The starting design is an 86-residue minibinder that lays its first helix across the thiamine biosynthesis protein ThiS from Metabacillus.

Target sequence: MKIRLNGSTAELDPHIKTMEDLLAFYQLIHKTVMIEHNETILDKESYDSVILKDGDVLEMVHFVGGG

Starting design: DNPIETDMSSPVARRRFYRLARKRAKMLLRKAIALARSGRVKKSEVADIREEVDALSAAPGSESNAKKLEELIRRIERVLEIAEAQ

A model of the two together, with the target as the first chain:
């Protein structure tokens, strides 16, 4: 599956299916992130239910904790 | 290491952060407005939050303003968590 991630094409492993799977792949599960999926900003409660599809457009940023 | 930008380490990352943060703040504000209509959040608190969201949405995406916007988002999230727990 191919997606656009932060302006670049990314090929995802076949077993990555949900947004939560993608976060696990990048080791971001326990970090604060903001995700825009196809121009929609996601609520963090939806990550395990959002299904990734070929051609999806993602913008993702990771918060560095303020301390 | 992760290919996902970690925060505001570059001008591109800062612009992306600020753009997404404005969208998230507006989404959280809509939730706060809905909770105020149901009486779970004070209307005056929502008015204060809206004023801050508007101000930071119009501000330049500087590092200082990005930090203020992040702090505002965390504050709104805490207000929503408290209201939804009741």
């Amino acid at each position: 599956m191919k997606i656009r991630l932060n302006g670049s094409t990314a090929e995802l492993d076949p077993h990555i299916k949900t947004m939560e799977d993608l976060l696990a792949f990048y080791q971001l599960i326990h970090k604060t992130v903001m995700i825009e999926h196809n121009e929609t900003i996601l609520d963090k409660e939806s990550y395990d239910s959002v299904i990734l599809k070929d051609g999806d457009v993602l913008e993702m940023v990771h918060f560095v904790g303020g301390g | 290491d992760n290919p996902i930008e970690t925060d505001m380490s570059s001008p591109v990352a800062r612009r992306r952060f600020y753009r997404l943060a404005r969208k998230r703040a507006k989404m959280l504000l809509r939730k706060a407005i809905a909770l105020a209509r149901s009486g779970r959040v004070k209307k005056s608190e929502v008015a204060d939050i809206r004023e801050e969201v508007d101000a930071l949405s119009a501000a330049p995406g500087s590092e200082s303003n990005a930090k203020k916007l992040e702090e505002l988002i965390r504050r709104i999230e805490r207000v929503l968590e408290i209201a939804e727990a009741q």

Helix 1 rests on the target's strand residues Met34, Glu36, Glu59 and Val61 and extends to the loop carrying Ile41 and Asp43. The binder's N-terminal loop lies by target Tyr26 and His62, and helix 3 meets target Phe63. Nothing here has been tested at the bench: all structures and effects on binding are computed. Each candidate makes swaps in the current lead, the best design so far, and is compared with it.

Problem: If R19K+R74L were made, would predicted binding suffer?

Solution: No, it would hold steady. On helix 1, lysine keeps the positive charge of Arg19 and its salt bridges to target Glu36 and Glu59. On helix 3, Leu74 packs against target Phe63, which arginine only grazed, but with no net benefit. The starting design remains the lead.

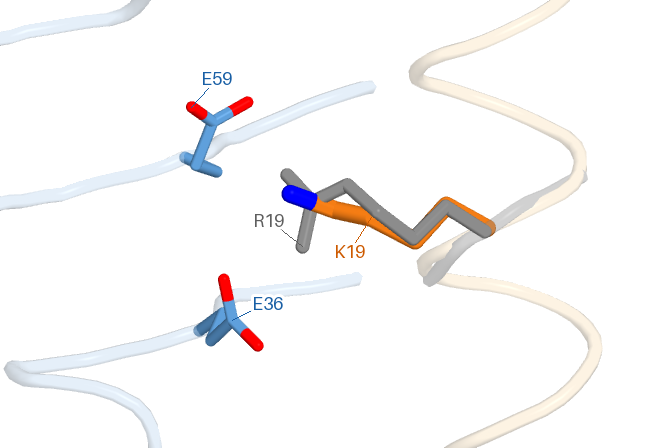
R19K beside target Glu36 and Glu59, with the old side chain gray, the new one orange and the target's residues blue. Throughout, dashed lines are the polar contacts of just the one model drawn; the text counts only contacts that most of the models share.

Problem: Say whether N2P+I4V+E5S raises predicted binding.

Solution: It doesn't; predicted binding is flat. In the N-terminal loop, Pro2 gives up asparagine's hydrogen bond to the backbone of target Tyr26. The smaller Val4 trades isoleucine's broad hydrophobic reach for target Met60 and His62, and position 5 stays peripheral. New helix 3 packing on target Phe63 may compensate. The lead is unchanged.

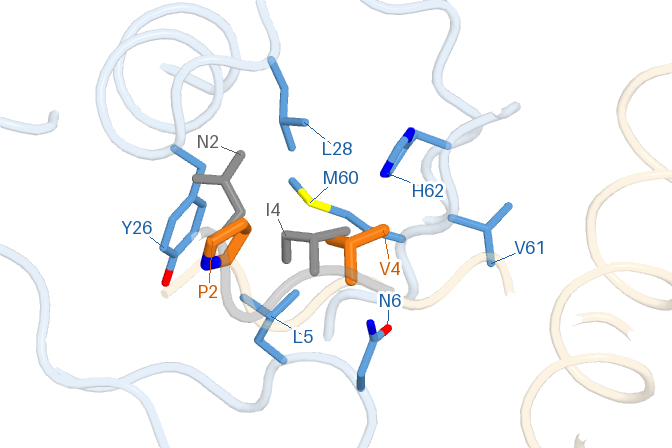
I4V and N2P near target Tyr26, Leu28, Met60 and His62.

Problem: Consider R24Y+M27L. Does it raise, lower, or preserve predicted binding?

Solution: It raises it. On helix 1, Arg24 touched target Met34 but put a positive charge near target Lys44. Tyrosine removes that likely repulsion and lays its ring against both Met34 and Ile41 of the target. Leu27 keeps methionine's contacts with target Ile41 and Asp43, while binder Lys31 gains a salt bridge to target Glu45. Neither swap is tested alone, and both enter the new lead.

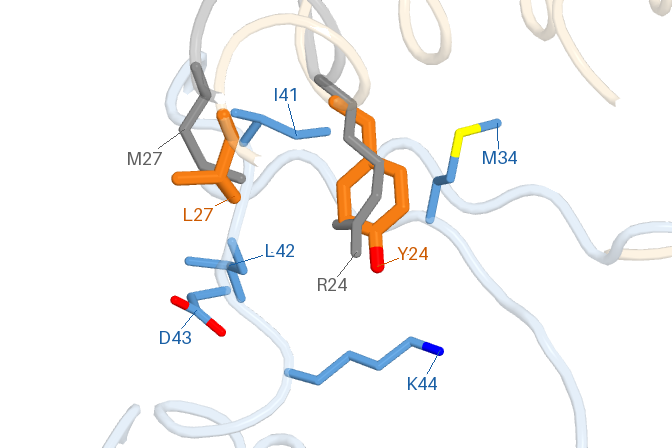
R24Y and M27L with target Met34, Ile41, Asp43 and Lys44.

Problem: Would I73V+E77D hurt predicted binding?

Solution: No, it would stay about level. Both swaps shorten helix 3 side chains. Val73 still reaches target Phe63, while Asp77 loses glutamate's salt bridge to target Lys44, suggesting that this bridge contributes little. Neither swap is kept.

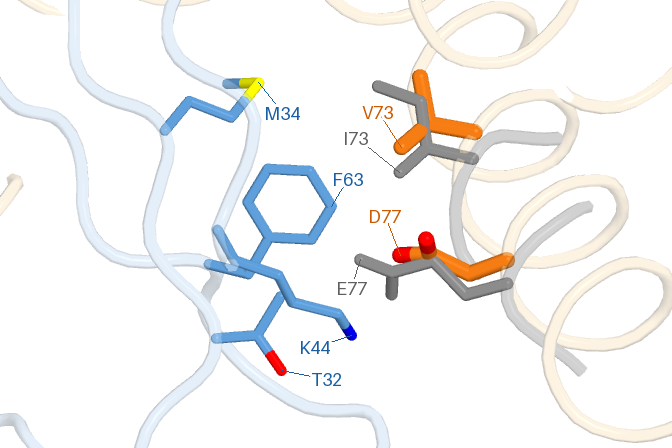
E77D and I73V near target Lys44 and Phe63.

Problem: Say whether A21P+Y24P raises predicted binding.

Solution: It doesn't; it lowers it sharply. Binder Ala21 and Tyr24 both rested on target Met34, but this candidate has no reliable pose from which to read new contacts. Proline lacks the backbone NH that a helix needs for hydrogen bonding, so these swaps probably distort helix 1. The lead stands.

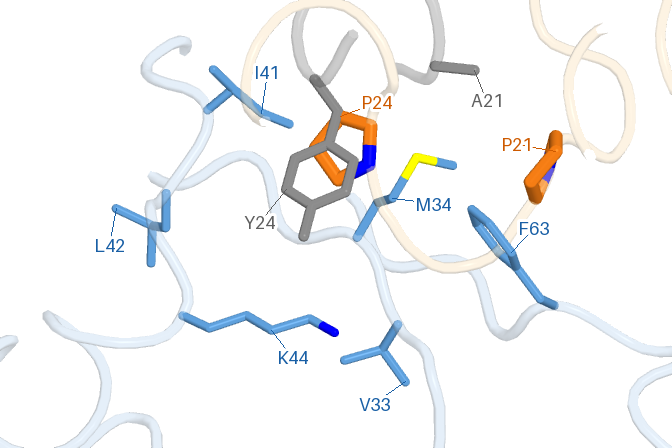
Y24P and A21P overlaid on the current lead's pose, near target Met34 and Ile41.

Problem: Consider R19H+Y24A. Does predicted binding rise, fall, or hold?

Solution: It falls. Histidine is shorter than arginine and mostly neutral, and binder His19 loses the salt bridges to target Glu36 and Glu59. Ala24 still touches target Met34 but no longer reaches Ile41. Either loss could be responsible, and the candidate is set aside.

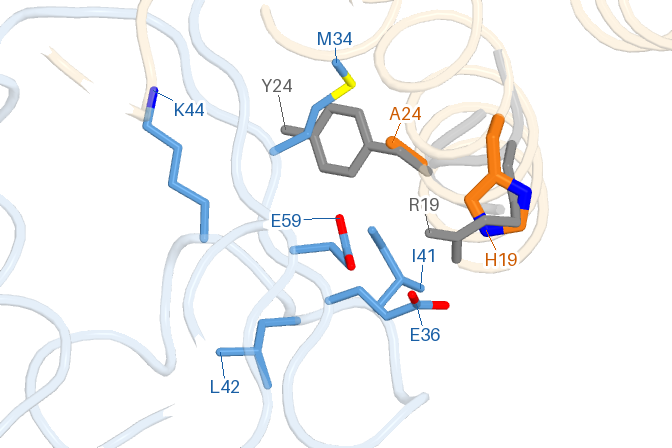
Y24A and R19H with target Met34, Glu36, Ile41 and Glu59.

Problem: If F17H+L27D+E70K were made, would predicted binding suffer?

Solution: Yes, badly. On helix 1, His17 gains a hydrogen bond to the backbone of target His62 but loses phenylalanine's contact with target Met34. Asp27 replaces leucine's packing with a negative charge beside target Asp43. On helix 3, Lys70 still meets target Phe63. Lost hydrophobic contact and charge repulsion are the likely costs, and the lead stays.

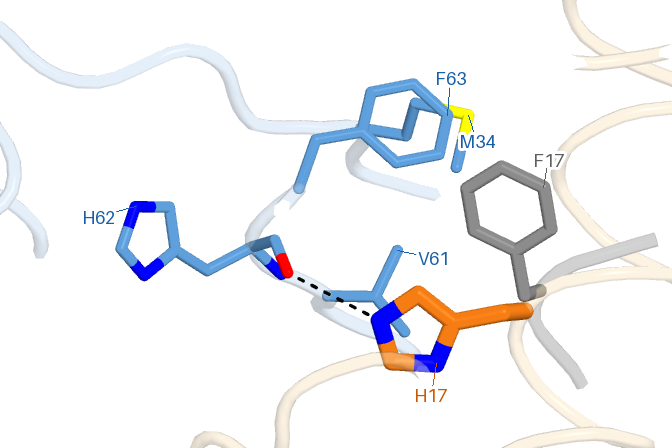
F17H among target Met34, Val61, His62 and Phe63.

Problem: Say whether Y24S+E77L improves predicted binding.

Solution: It doesn't; it weakens it. Small, polar Ser24 keeps target Met34 but loses Ile41, and Leu77 cannot form a salt bridge to target Lys44. Since that bridge was lost earlier at no evident cost, the missing tyrosine ring is the likelier cause. Both swaps are dropped.

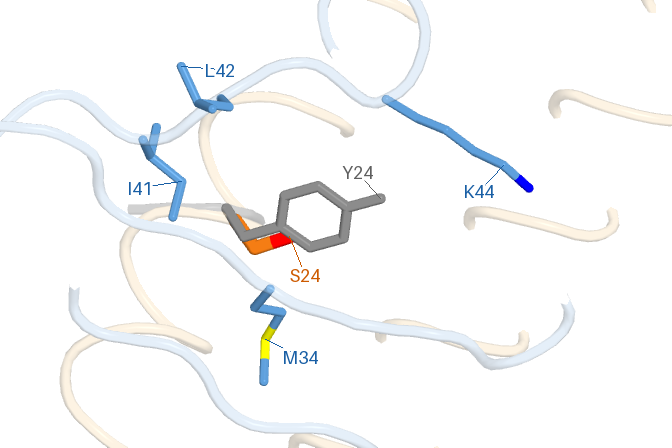
Y24S with target Met34, Ile41 and Lys44.

Problem: Consider T6D+Y24E+E70D. Does it raise, lower, or preserve predicted binding?

Solution: It lowers it. In the binder's loop, Asp6 touches target His62 and Val64 but lacks threonine's hydrogen bond to the His62 backbone. Asp70 stays on target Phe63. Glu24 might seem a partner for target Lys44, yet forms no salt bridge and, like alanine and serine, misses target Ile41. The lead keeps its tyrosine.

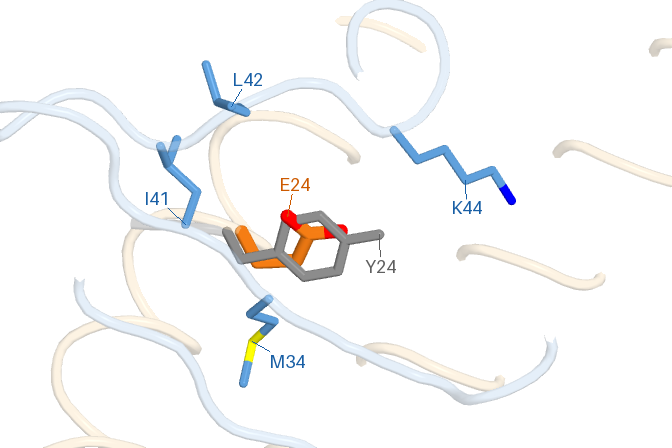
Y24E near target Met34, Ile41 and Lys44.

Problem: If R16Y+L20A were made, would predicted binding suffer?

Solution: Yes, severely. Binder Leu20 sits at the heart of the interface, against target Met34, Val61 and their strand neighbours, which alanine can hardly reach. Tyr16 touches target Glu59 but loses arginine's salt bridge to it and hydrogen bond to the backbone of target Asn6. Binder Arg19 loses its salt bridges too. Packing and charge pairing give way together, and the lead is retained.

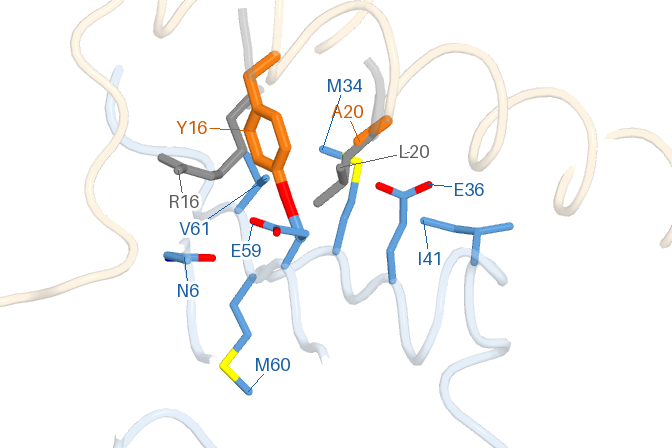
L20A and R16Y with target Asn6, Met34, Glu59 and Val61.

Problem: Say whether D1N+N2P raises predicted binding.

Solution: It does. At the binder's N-terminus, Pro2 settles against the ring of target Tyr26, which Asn2 only brushed in the current lead. Position 1 has no lasting target contact either way. Proline may stiffen the loop, but N2P also appeared in a candidate with no gain, so it cannot take sole credit. Both swaps are carried forward.

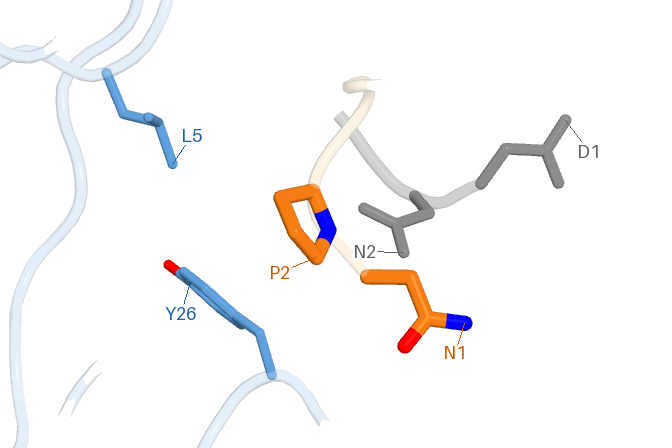
N2P and D1N near target Leu5 and Tyr26.

Problem: Consider I4V+E70Q+R74L. Does predicted binding rise, fall, or hold?

Solution: It rises. Val4 withdraws from target Leu28 and Met60, and binder Pro3 takes over there, also meeting target Tyr26. On helix 3, Gln70 stays on target Phe63 but loses glutamate's hydrogen bond to the backbone of target Gly65. Leu74 covers Phe63, as arginine did, and adds Gly65; a nonpolar side chain plausibly suits this patch. I4V and R74L each appeared earlier without a gain, so context may matter. This candidate becomes the lead.

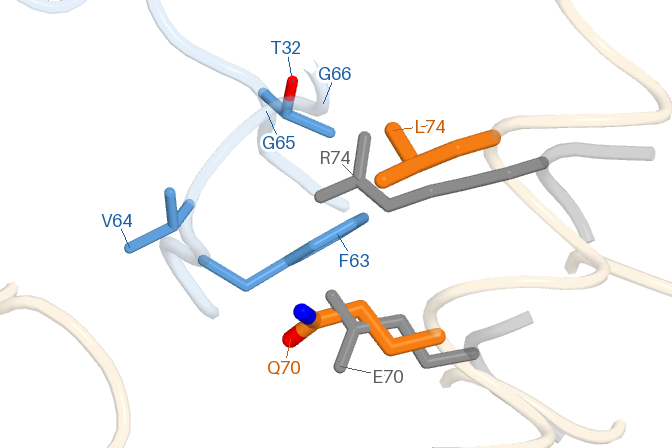
R74L and E70Q beside target Phe63 and Gly65.

Problem: Would N1Q+E5Q+K31R hurt predicted binding?

Solution: Yes, it would. In the binder's loop, Gln1 only skims the target, and Gln5 keeps target Val64 but loses the backbone hydrogen bond to target His62. On helix 1, Arg31 preserves lysine's salt bridges to target Asp43 and Glu45. The lost hydrogen bond may matter, but these modest changes leave the drop partly unexplained. None is kept.

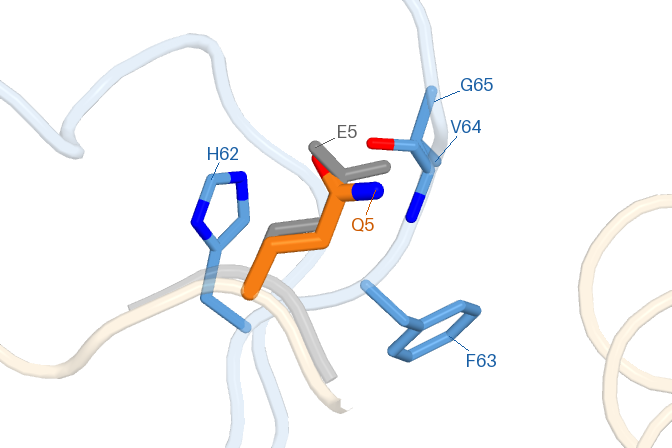
E5Q near target His62 and Val64.

Problem: Say whether A21F+K31R+L74Q raises predicted binding.

Solution: It doesn't; it lowers it. Bulky Phe21 finds no partner beyond target Met34, which alanine already touched. Arg31 keeps its salt bridges but no longer packs against target Asp43. Polar Gln74 gives up leucine's fit on target Phe63 and Gly65, a plausible cost, though the swaps cannot be separated. The lead stands.

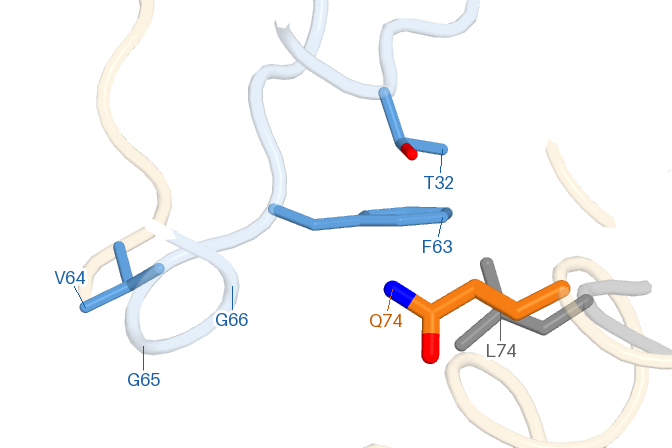
L74Q near target Thr32, Phe63 and Gly65.

Problem: Consider P2A+F17W+L20N. Does it raise, lower, or preserve predicted binding?

Solution: It lowers it greatly. Ala2 stays on target Tyr26, and Trp17 keeps phenylalanine's partners while adding a hydrogen bond to the backbone of target His62. Asn20, however, only grazes the surface that leucine covered, and binder Thr6 loses its hydrogen bonds to His62. A polar amide in that hydrophobic centre is the likeliest problem, so the lead stays.

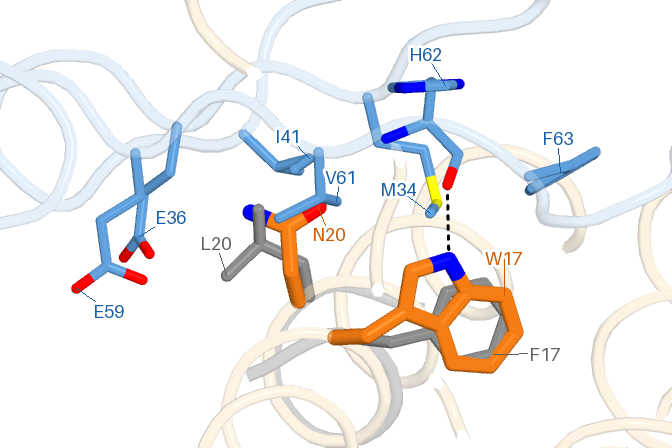
L20N and F17W with target Met34, Ile41, Val61 and His62.

Problem: If T6G+K31Q were made, would predicted binding suffer?

Solution: Yes, it would. Binder Thr6 hydrogen-bonds to the backbone of target His62 through its side chain and main chain, and flexible glycine keeps neither link. Neutral Gln31 offers a hydrogen bond to target Asp43 in place of lysine's salt bridges to Asp43 and Glu45. Either could explain the decline, and both swaps are dropped.

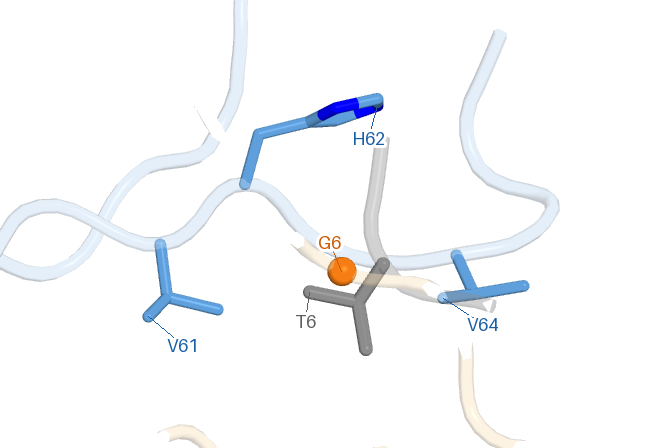
T6G beside target Val61, His62 and Val64.

Problem: Say whether L27A+E84F raises predicted binding.

Solution: It doesn't; it lowers it steeply. Ala27 loses leucine's packing on target Ile41 and Asp43, and binder Lys31 stops packing on Asp43 too. On helix 3, Phe84 removes a negative charge near target Glu45 but finds no steady partner. The gap left at position 27 is the more likely cause, and the lead is unchanged.

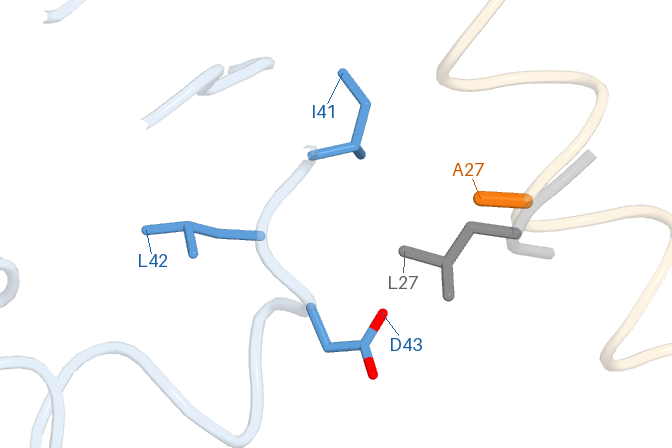
L27A next to target Ile41 and Asp43.

The best design overall carries D1N+N2P+I4V+R24Y+M27L+E70Q+R74L. It is predicted to bind far better than the starting design, and its interface is modelled with confidence.

Final design: NPPVETDMSSPVARRRFYRLARKYAKLLLRKAIALARSGRVKKSEVADIREEVDALSAAPGSESNAKKLQELILRIERVLEIAEAQ

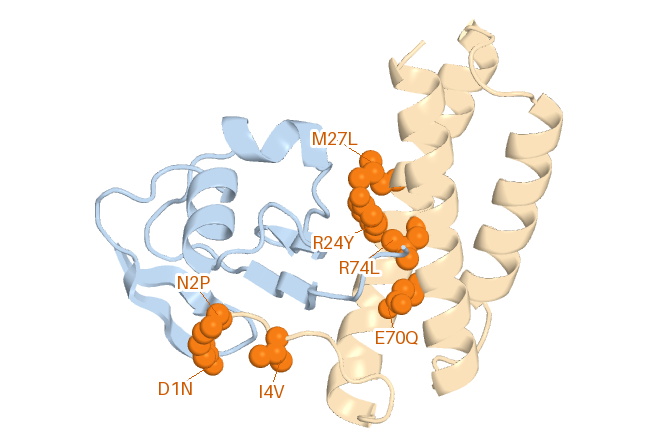
The whole final complex, with the target pale blue, the binder pale orange and side chains that differ from the start as orange spheres.

The predictions favor an unbroken helix 1 with sizeable hydrophobic side chains covering target Met34, Ile41 and Val61: binder Phe17, Leu20, Tyr24 and Leu27, with small Ala21 between them. Around this core they favor positive charges, with binder Arg16 and Arg19 facing target Glu59 and Glu36, and Lys31 facing target Asp43 and Glu45. Lysine appears to serve at position 19 too.

At the edges, the favored design sets Pro2 and Pro3 against target Tyr26, ties Glu5 and Thr6 to target His62 by hydrogen bonds, and covers target Phe63 with Gln70 and Leu74. The salt bridge from binder Glu77 to target Lys44 looks dispensable.

Because the swaps came in groups, each preference is an inference. With that caution, the predictions argue against prolines within helix 1, small or polar replacements for binder Leu20, Tyr24 and Leu27, like charges beside target Asp43 or Lys44, and swaps that loosen the loop's hold on target His62.